Side-chain swaps in a minibinder against a DUF6984 protein

A lone tryptophan stands out in the binding site of this DUF6984 domain-containing protein from Pseudomonadota. It sits on an acidic loop, beside strands that mix glutamates with hydrophobic side chains. The binder is an 80-residue minibinder that faces this surface mainly with its second and third helices. All structures and outcomes here are computational predictions, judged at the interface, and none is measured.

Target sequence: MNFLLSDNEKNLILAISSQLNRKNGDQLRADLKNARVESRTSDGSRVSFDILGYERPQYRGQHPYEVEGKLTDEDGGELSVLLYADENDRLLELEIIRWDGNDLINPNWGALSLYK

Starting binder: GKLSEKEKKEALKKMRKLYKEIKAFREKHLGNAKLAKNLKKMLETLQRTIDFLENGPGGTYFVPVYEKWKEYFQKMVEAQ

The two are predicted to dock like this:
């Protein structure tokens, strides 16, 4: 079913949550428990989330959680992973950026490292 | 952390300037289909970041870093 998060997505979000302060980490973990995938781009470079039981306000921008992921694509291309929250600090979107502008191929999730 | 309104305005100014530079470079290289495609994707992604800053609460960390956009654009320029 397309609304389930993949293991890589769940593990990324859990890892990010462990790097945040207690309050933000707790909120992110609670959001993850109730998260469903609303949409994915075909290459998986953007994943939008809904949260069961949360009426998300009309979009007023987004801001990243204060942890960035770095990994390589199948061909060695450099990737960054950003996780975004909405104006209420609730889980909104995962973005994988391939910095050279090429399409995402198959990220090497085993090489993931996180930065504060 | 949140950017002050001044910091947000300065970041937007830098990102918009970079956007214009990338766009101008792409327009000079439309004959290179792969480069033009890659630059278009960079522009679309950078525009998303600009929109986040302009319309959003202004978080300071991981605002997709201006320095990485600039670095990778410079690499693409140097490869020409």
């Amino acid at each position: 079913m397309n609304f389930l998060l993949s293991d890589n997505e769940k593990n990324l979000i859990l890892a990010i949550s462990s790097q945040l302060n207690r309050k933000n980490g707790d909120q992110l973990r609670a959001d993850l428990k109730n998260a469903r995938v609303e949409s994915r781009t075909s290459d998986g470079s953007r994943v939008s989330f809904d949260i069961l039981g949360y009426e998300r306000p009309q979009y007023r921008g987004q801001h990243p959680y204060e942890v960035e992921g770095k990994l390589t694509d199948e061909d060695g291309g450099e990737l960054s992973v950003l996780l975004y929250a909405d104006e209420n600090d609730r889980l909104l979107e995962l973005e994988i950026i391939r910095w050279d502008g090429n399409d995402l191929i198959n990220p090497n999730w085993g090489a993931l490292s996180l930065y504060k | 952390g949140k950017l002050s309104e001044k910091e947000k305005k300065e970041a937007l100014k830098k990102m918009r300037k970079l956007y214009k530079e990338i766009k101008a470079f792409r327009e000079k290289h439309l004959g290179n289909a792969k480069l033009a495609k890659n630059l278009k994707k960079m522009l679309e992604t950078l525009q998303r970041t600009i929109d986040f800053l302009e319309n959003g609460p202004g978080g300071t960390y991981f605002v997709p870093v201006y320095e990485k956009w600039k670095e990778y654009f410079q690499k693409m320029v140097e490869a020409q």

Each variant is made from, and compared with, the best design so far, called the parent.

1. Y72V, in helix 3, is predicted to impair binding. The binder's Tyr72 lies against the target's Trp99 and Glu78 and hydrogen-bonds to the latter. Valine keeps only the Trp99 contact and the binder shifts, suggesting that the tyrosine's reach and hydroxyl help seat this helix.

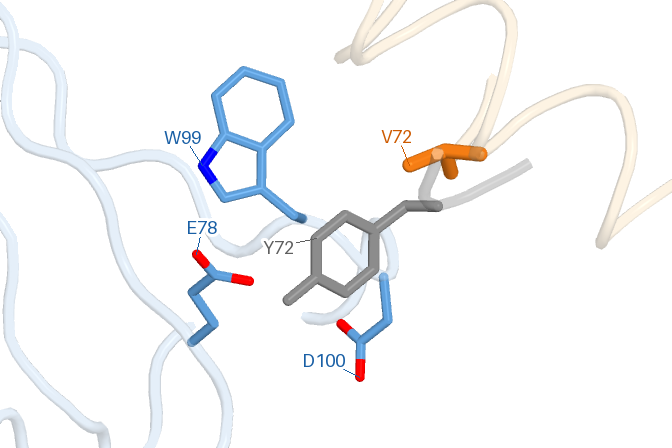
Y72V beside Glu78, Trp99 and Asp100, with the old side chain gray, the new one orange and target residues blue. Each close-up shows one of several predicted models, with close polar atoms joined by dashes; the text goes by what most predictions agree on, which may be fewer bonds.

2. With F52R, in helix 2, predicted affinity increases greatly. Phenylalanine simply rests against the target's Gln62 and Tyr84. Arginine keeps that packing, hydrogen-bonds to the same residues and forms salt bridges with the target's Glu93 and Glu95. These gains appear to outweigh the nearby positive charge of target Arg46 and the loss of binder Arg48's bridge to Glu93. This variant becomes the parent.

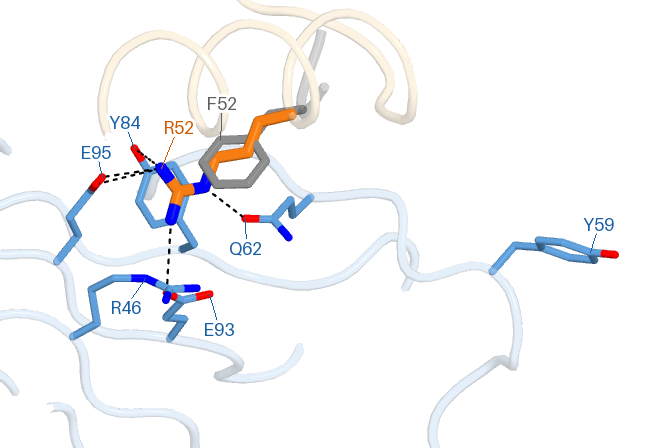
F52R among the target's Arg46, Gln62, Tyr84, Glu93 and Glu95.

3. T45H/R48I, in helix 2, is predicted to bind worse. His45 retains threonine's contact with target Ile97 and adds a hydrogen bond to target Glu95, while Ile48 stays against target Arg46 but gives up the salt bridge to Glu95. Losing that charge pair may be the cost, though neither swap is tested alone.

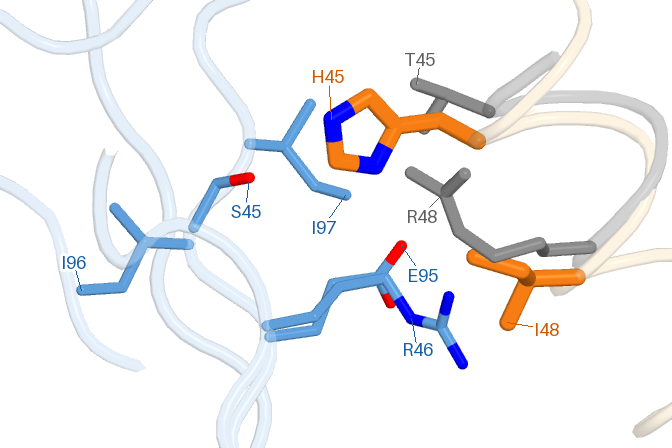
T45H/R48I with the target's Arg46, Glu95 and Ile97.

4. R52W/N55T, also in helix 2, is predicted to impair binding severely. Tryptophan still covers the target's Gln62 and Tyr84 but makes none of arginine's hydrogen bonds or salt bridges, although binder Arg48 regains target Glu93. Position 55 only grazes the target before and after, so position 52 is the likelier cause.

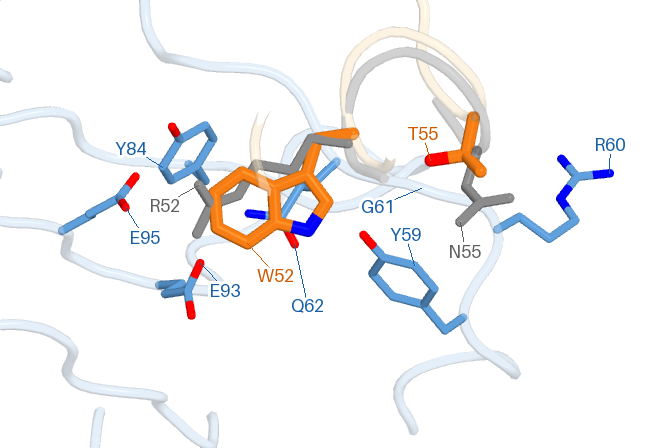
R52W/N55T near the target's Gly61, Gln62, Tyr84, Glu93 and Glu95.

5. Y61S, in helix 3, leaves predicted affinity about the same. The tyrosine's packing against target Pro64 dwindles to a glancing contact, while binder Asn55 gains a backbone hydrogen bond with target Gly61. Either the ring contributes little or the new bond offsets its loss.

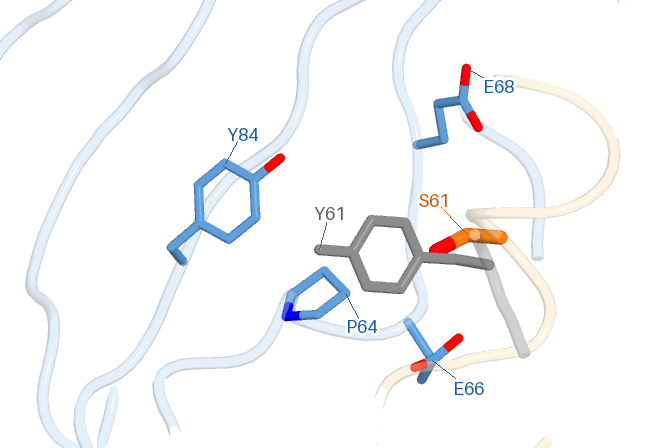
Y61S beside the target's Pro64, Glu66 and Glu68.

6. For K34N/K41I, in helix 2, predicted affinity decreases sharply. Asn34 lacks lysine's hydrogen bond to target Asn102, and Ile41 touches target Gly101 but cannot bridge to target Asp43 and Asp103. Binder Asn38 also loses its bond to the backbone of target Asp100. These acidic loops seem to favor positive partners, but the share of each lysine is unresolved.

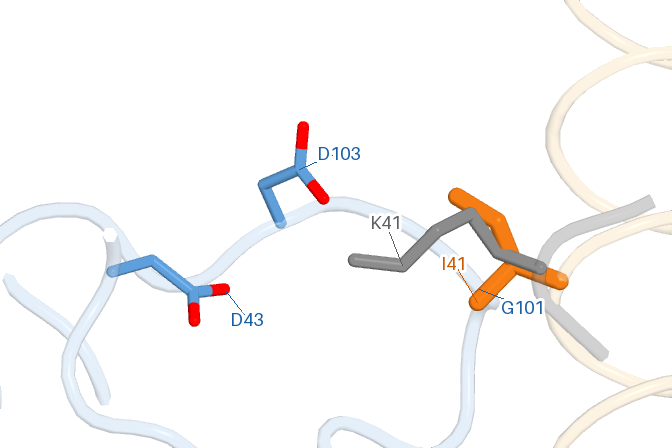
K41I with the target's Asp43, Gly101 and Asp103.

7. G56N, in the loop after helix 2, is predicted to bind about as well as the parent. Asparagine settles against the target's Gly61 and Gln62, which glycine hardly reaches, but binder Pro57 leaves target His63. The changes may cancel.

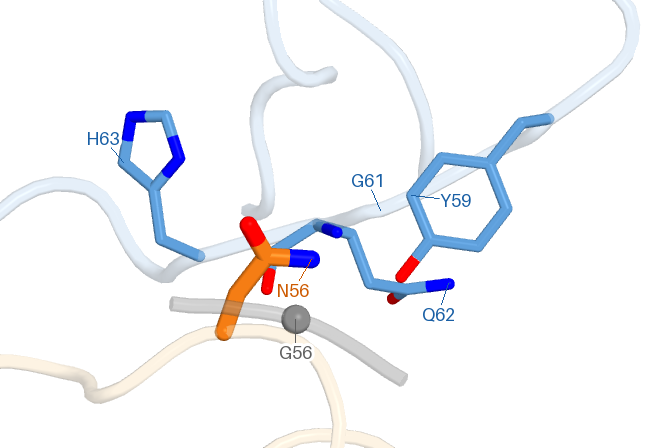
G56N near the target's Gly61, Gln62 and His63.

8. G1H/M42Y, at the N-terminus and in helix 2, is predicted to bind worse. His1 loses glycine's backbone hydrogen bond to target Glu66, while Tyr42 meets target Trp99 more fully than methionine does. Binder Trp69 comes away from target Ile97, and binder Lys68 switches its salt bridge from target Glu78 to Glu68. The loss cannot be assigned to either swap.

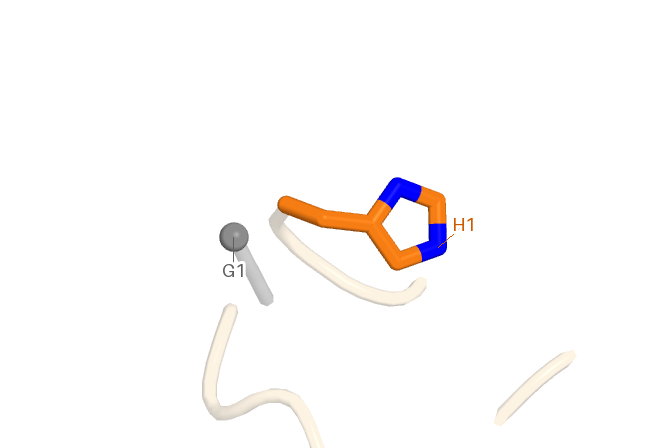
G1H, with no target residue close enough to draw.

9. R52E is predicted to impair binding greatly. Glutamate still hydrogen-bonds to target Gln62, but the links to target Tyr84, Glu93 and Glu95 disappear. The binder moves, and its Thr45 leaves target Ile97. Repulsion from the target's glutamates is the probable reason.

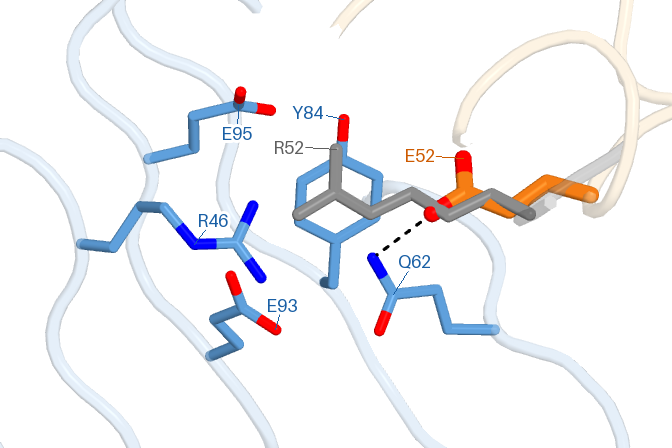
R52E among the target's Arg46, Gln62, Tyr84, Glu93 and Glu95.

10. W69F, in helix 3, is predicted to improve binding. The smaller ring stays on target Trp99 and gives up target Ile97. Elsewhere, binder Lys37 gains a salt bridge to target Asp103, and binder Arg52 is no longer close to target Arg46. Phenylalanine may let the helices settle more favorably, since its own contacts do not explain the gain. The swap is carried forward.

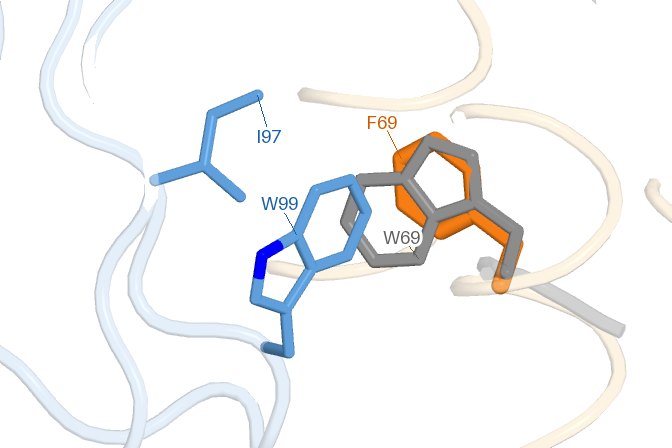
W69F beside the target's Ile97 and Trp99.

11. With G1K/G56L, at two loop positions, predicted affinity is essentially unchanged. Lys1 drops the backbone bond to target Glu66, and Leu56 replaces binder Pro57 against target His63. Added packing by binder Tyr61 and Val63 brings no net benefit.

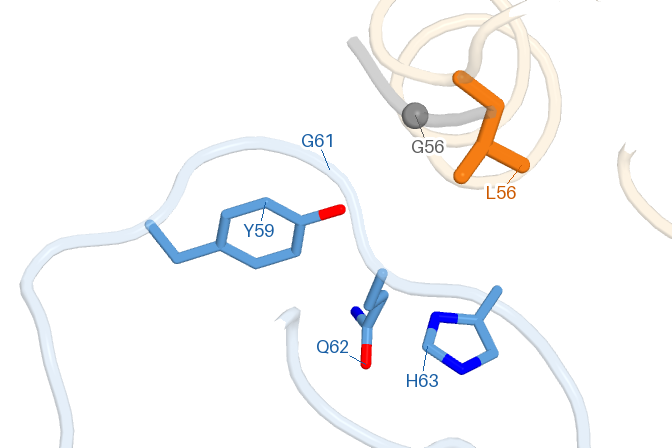
G56L near the target's Gly61, Gln62 and His63.

12. N55L, at the end of helix 2, makes little difference to predicted binding. Leucine, like asparagine, only brushes target Gly61, so it seems to have little surface to bury.

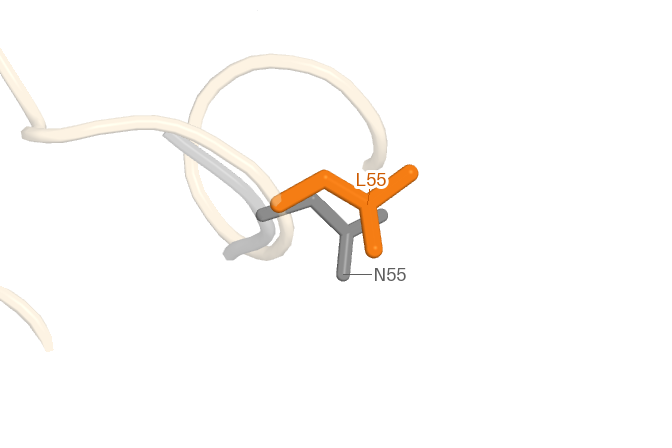
N55L, with no target residue within drawing distance.

13. R52Q is predicted to bind worse. Glutamine lies against the target's Gln62 and Tyr84 and still hydrogen-bonds to Tyr84. It loses the bond to Gln62 and the salt bridges to target Glu93 and Glu95, and binder Tyr72 stops packing against target Glu78. In this parent, arginine's charge appears to help.

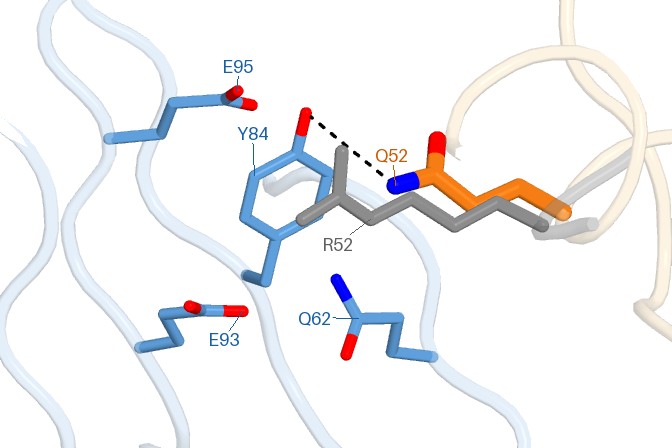
R52Q with the target's Gln62, Tyr84, Glu93 and Glu95.

14. Y72K brings a large decrease in predicted affinity. Lysine keeps contact with target Trp99 but loses target Glu78 and Asp100, forming no salt bridge with either. Together with the valine variant, this suggests that the spot suits a ring bearing a hydroxyl, and that opposite charge alone is no substitute.

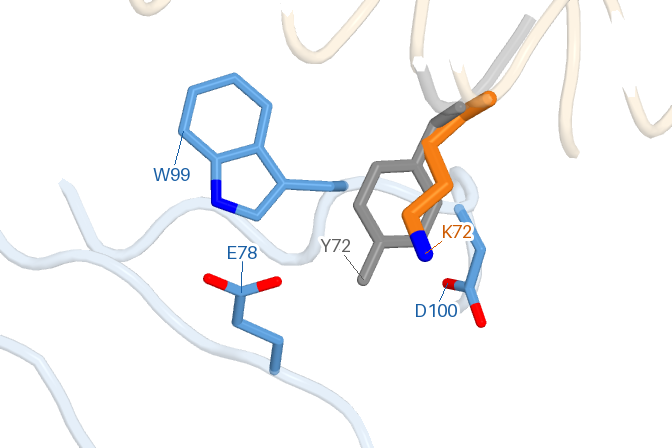
Y72K beside the target's Glu78, Trp99 and Asp100.

15. Y61I/V65L, in helix 3, is predicted to bind better. Where tyrosine rests only on target Pro64, Ile61 also reaches target Glu66, Glu68 and Leu82. Leu65 adds Leu82 to valine's contact with target Trp99. Binder Thr60 and Ile61 form backbone hydrogen bonds to Glu66 as binder Gly1 lets go of it. The aliphatic pair probably fits the patch around Leu82 more closely, and both swaps pass into the parent.

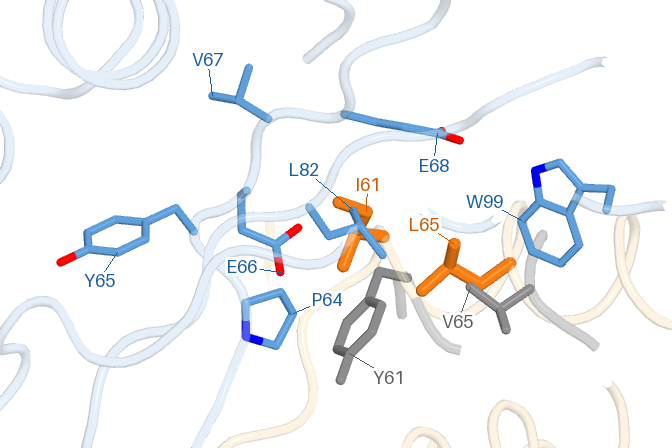
Y61I/V65L with the target's Pro64, Glu66, Glu68, Leu82 and Trp99.

16. I61S is predicted to impair binding. Serine hydrogen-bonds to target Glu66 but loses all of isoleucine's packing, and the backbone bonds from binder positions 60 and 61 go too. Since serine roughly matches tyrosine in an earlier parent, isoleucine's shape seems to matter more than bulk.

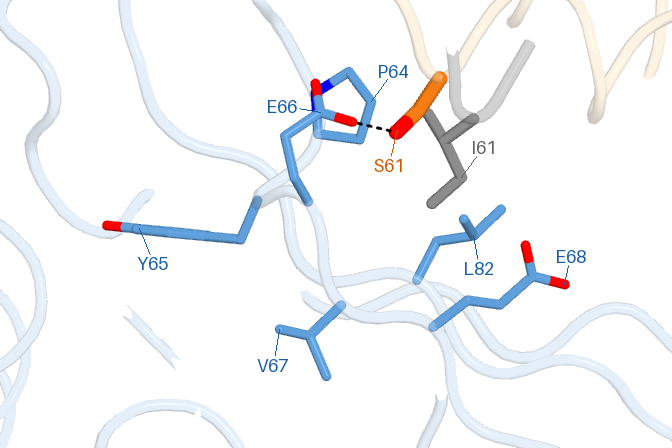
I61S near the target's Pro64, Glu66, Glu68 and Leu82.

17. For G59S, in the loop before helix 3, predicted affinity holds about level. Glycine scarcely meets the target, whereas serine touches its Pro64 and hydrogen-bonds to its Glu66. Binder Gly1 regains its backbone bond to Glu66 while Thr60 and Ile61 lose theirs, apparently an even exchange.

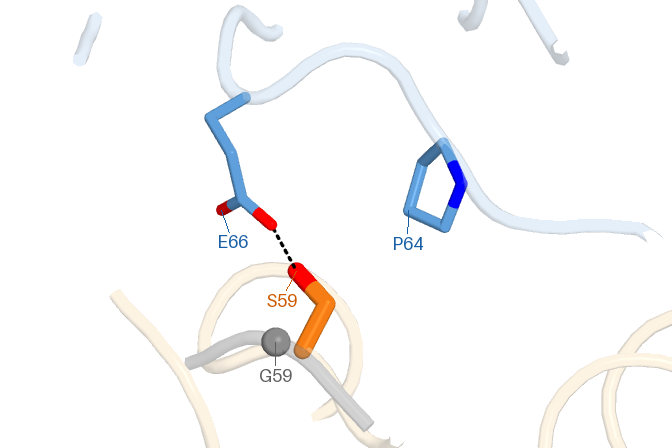
G59S beside the target's Pro64 and Glu66.

18. N55W is predicted to bind much like the parent. Asparagine has no lasting contact here, and tryptophan reaches target Arg60. That extra contact at the rim appears to be worth little.

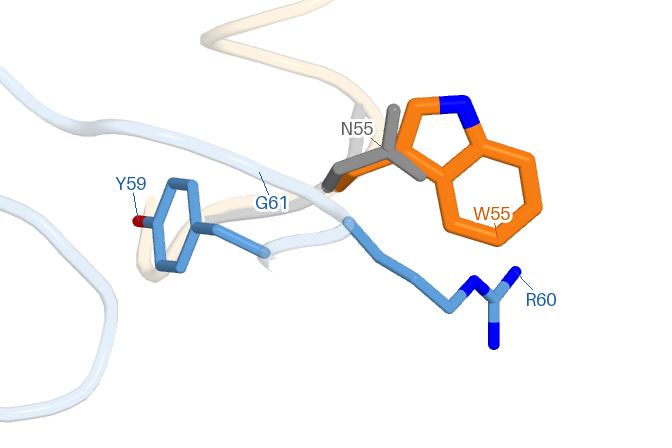
N55W near the target's Tyr59, Arg60 and Gly61.

19. R52Q, now in the parent carrying Ile61 and Leu65, leaves predicted affinity about the same. Glutamine keeps the packing against target Gln62 and Tyr84 and the hydrogen bond to Gln62, but again loses the salt bridges. Binder Lys41 trades target Asp43 for Gly101, and binder Met76 reaches target Asp100. These adjustments, or a better-seated helix 3, may cushion a swap that is costly in variant 13. The parent keeps arginine.

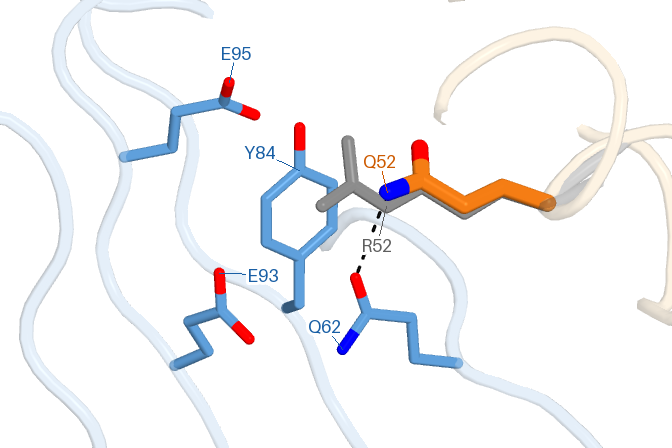
R52Q among the target's Gln62, Tyr84, Glu93 and Glu95.

The best design overall is variant 15, which carries F52R/Y61I/V65L/W69F. It is predicted to bind far better than the start, and its interface is modelled with confidence.

Final binder: GKLSEKEKKEALKKMRKLYKEIKAFREKHLGNAKLAKNLKKMLETLQRTIDRLENGPGGTIFVPLYEKFKEYFQKMVEAQ

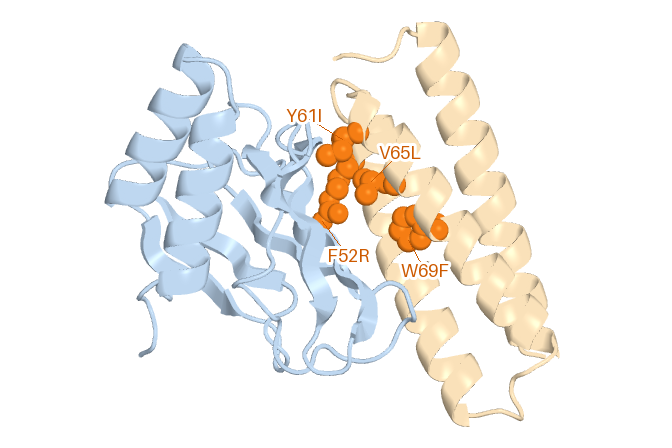
The final complex, with the target pale blue, the binder pale orange and the side chains that differ from the start as orange spheres.

On binder helix 2, the predictions favor polar and positive side chains. Arginine is the most dependable choice at position 52, where it reaches the target's Gln62, Tyr84, Glu93 and Glu95, and glutamine matches it in only one of two parents. Lys34 with Lys41, facing the acidic loops, and Thr45 with Arg48, facing the strands, are worth keeping, although they are tested only as pairs.

On binder helix 3, the predictions favor a close fit over sheer size: isoleucine at 61 alongside leucine at 65 over target Leu82, phenylalanine at 69 against target Trp99, and tyrosine at 72 spanning Trp99 and Glu78. Binder positions 55, 56 and 59 tolerate the swaps tried without gaining from them. The choices to avoid are an acidic or aromatic residue at 52, removal of both lysines at 34 and 41, serine in place of Ile61, and valine or lysine at 72.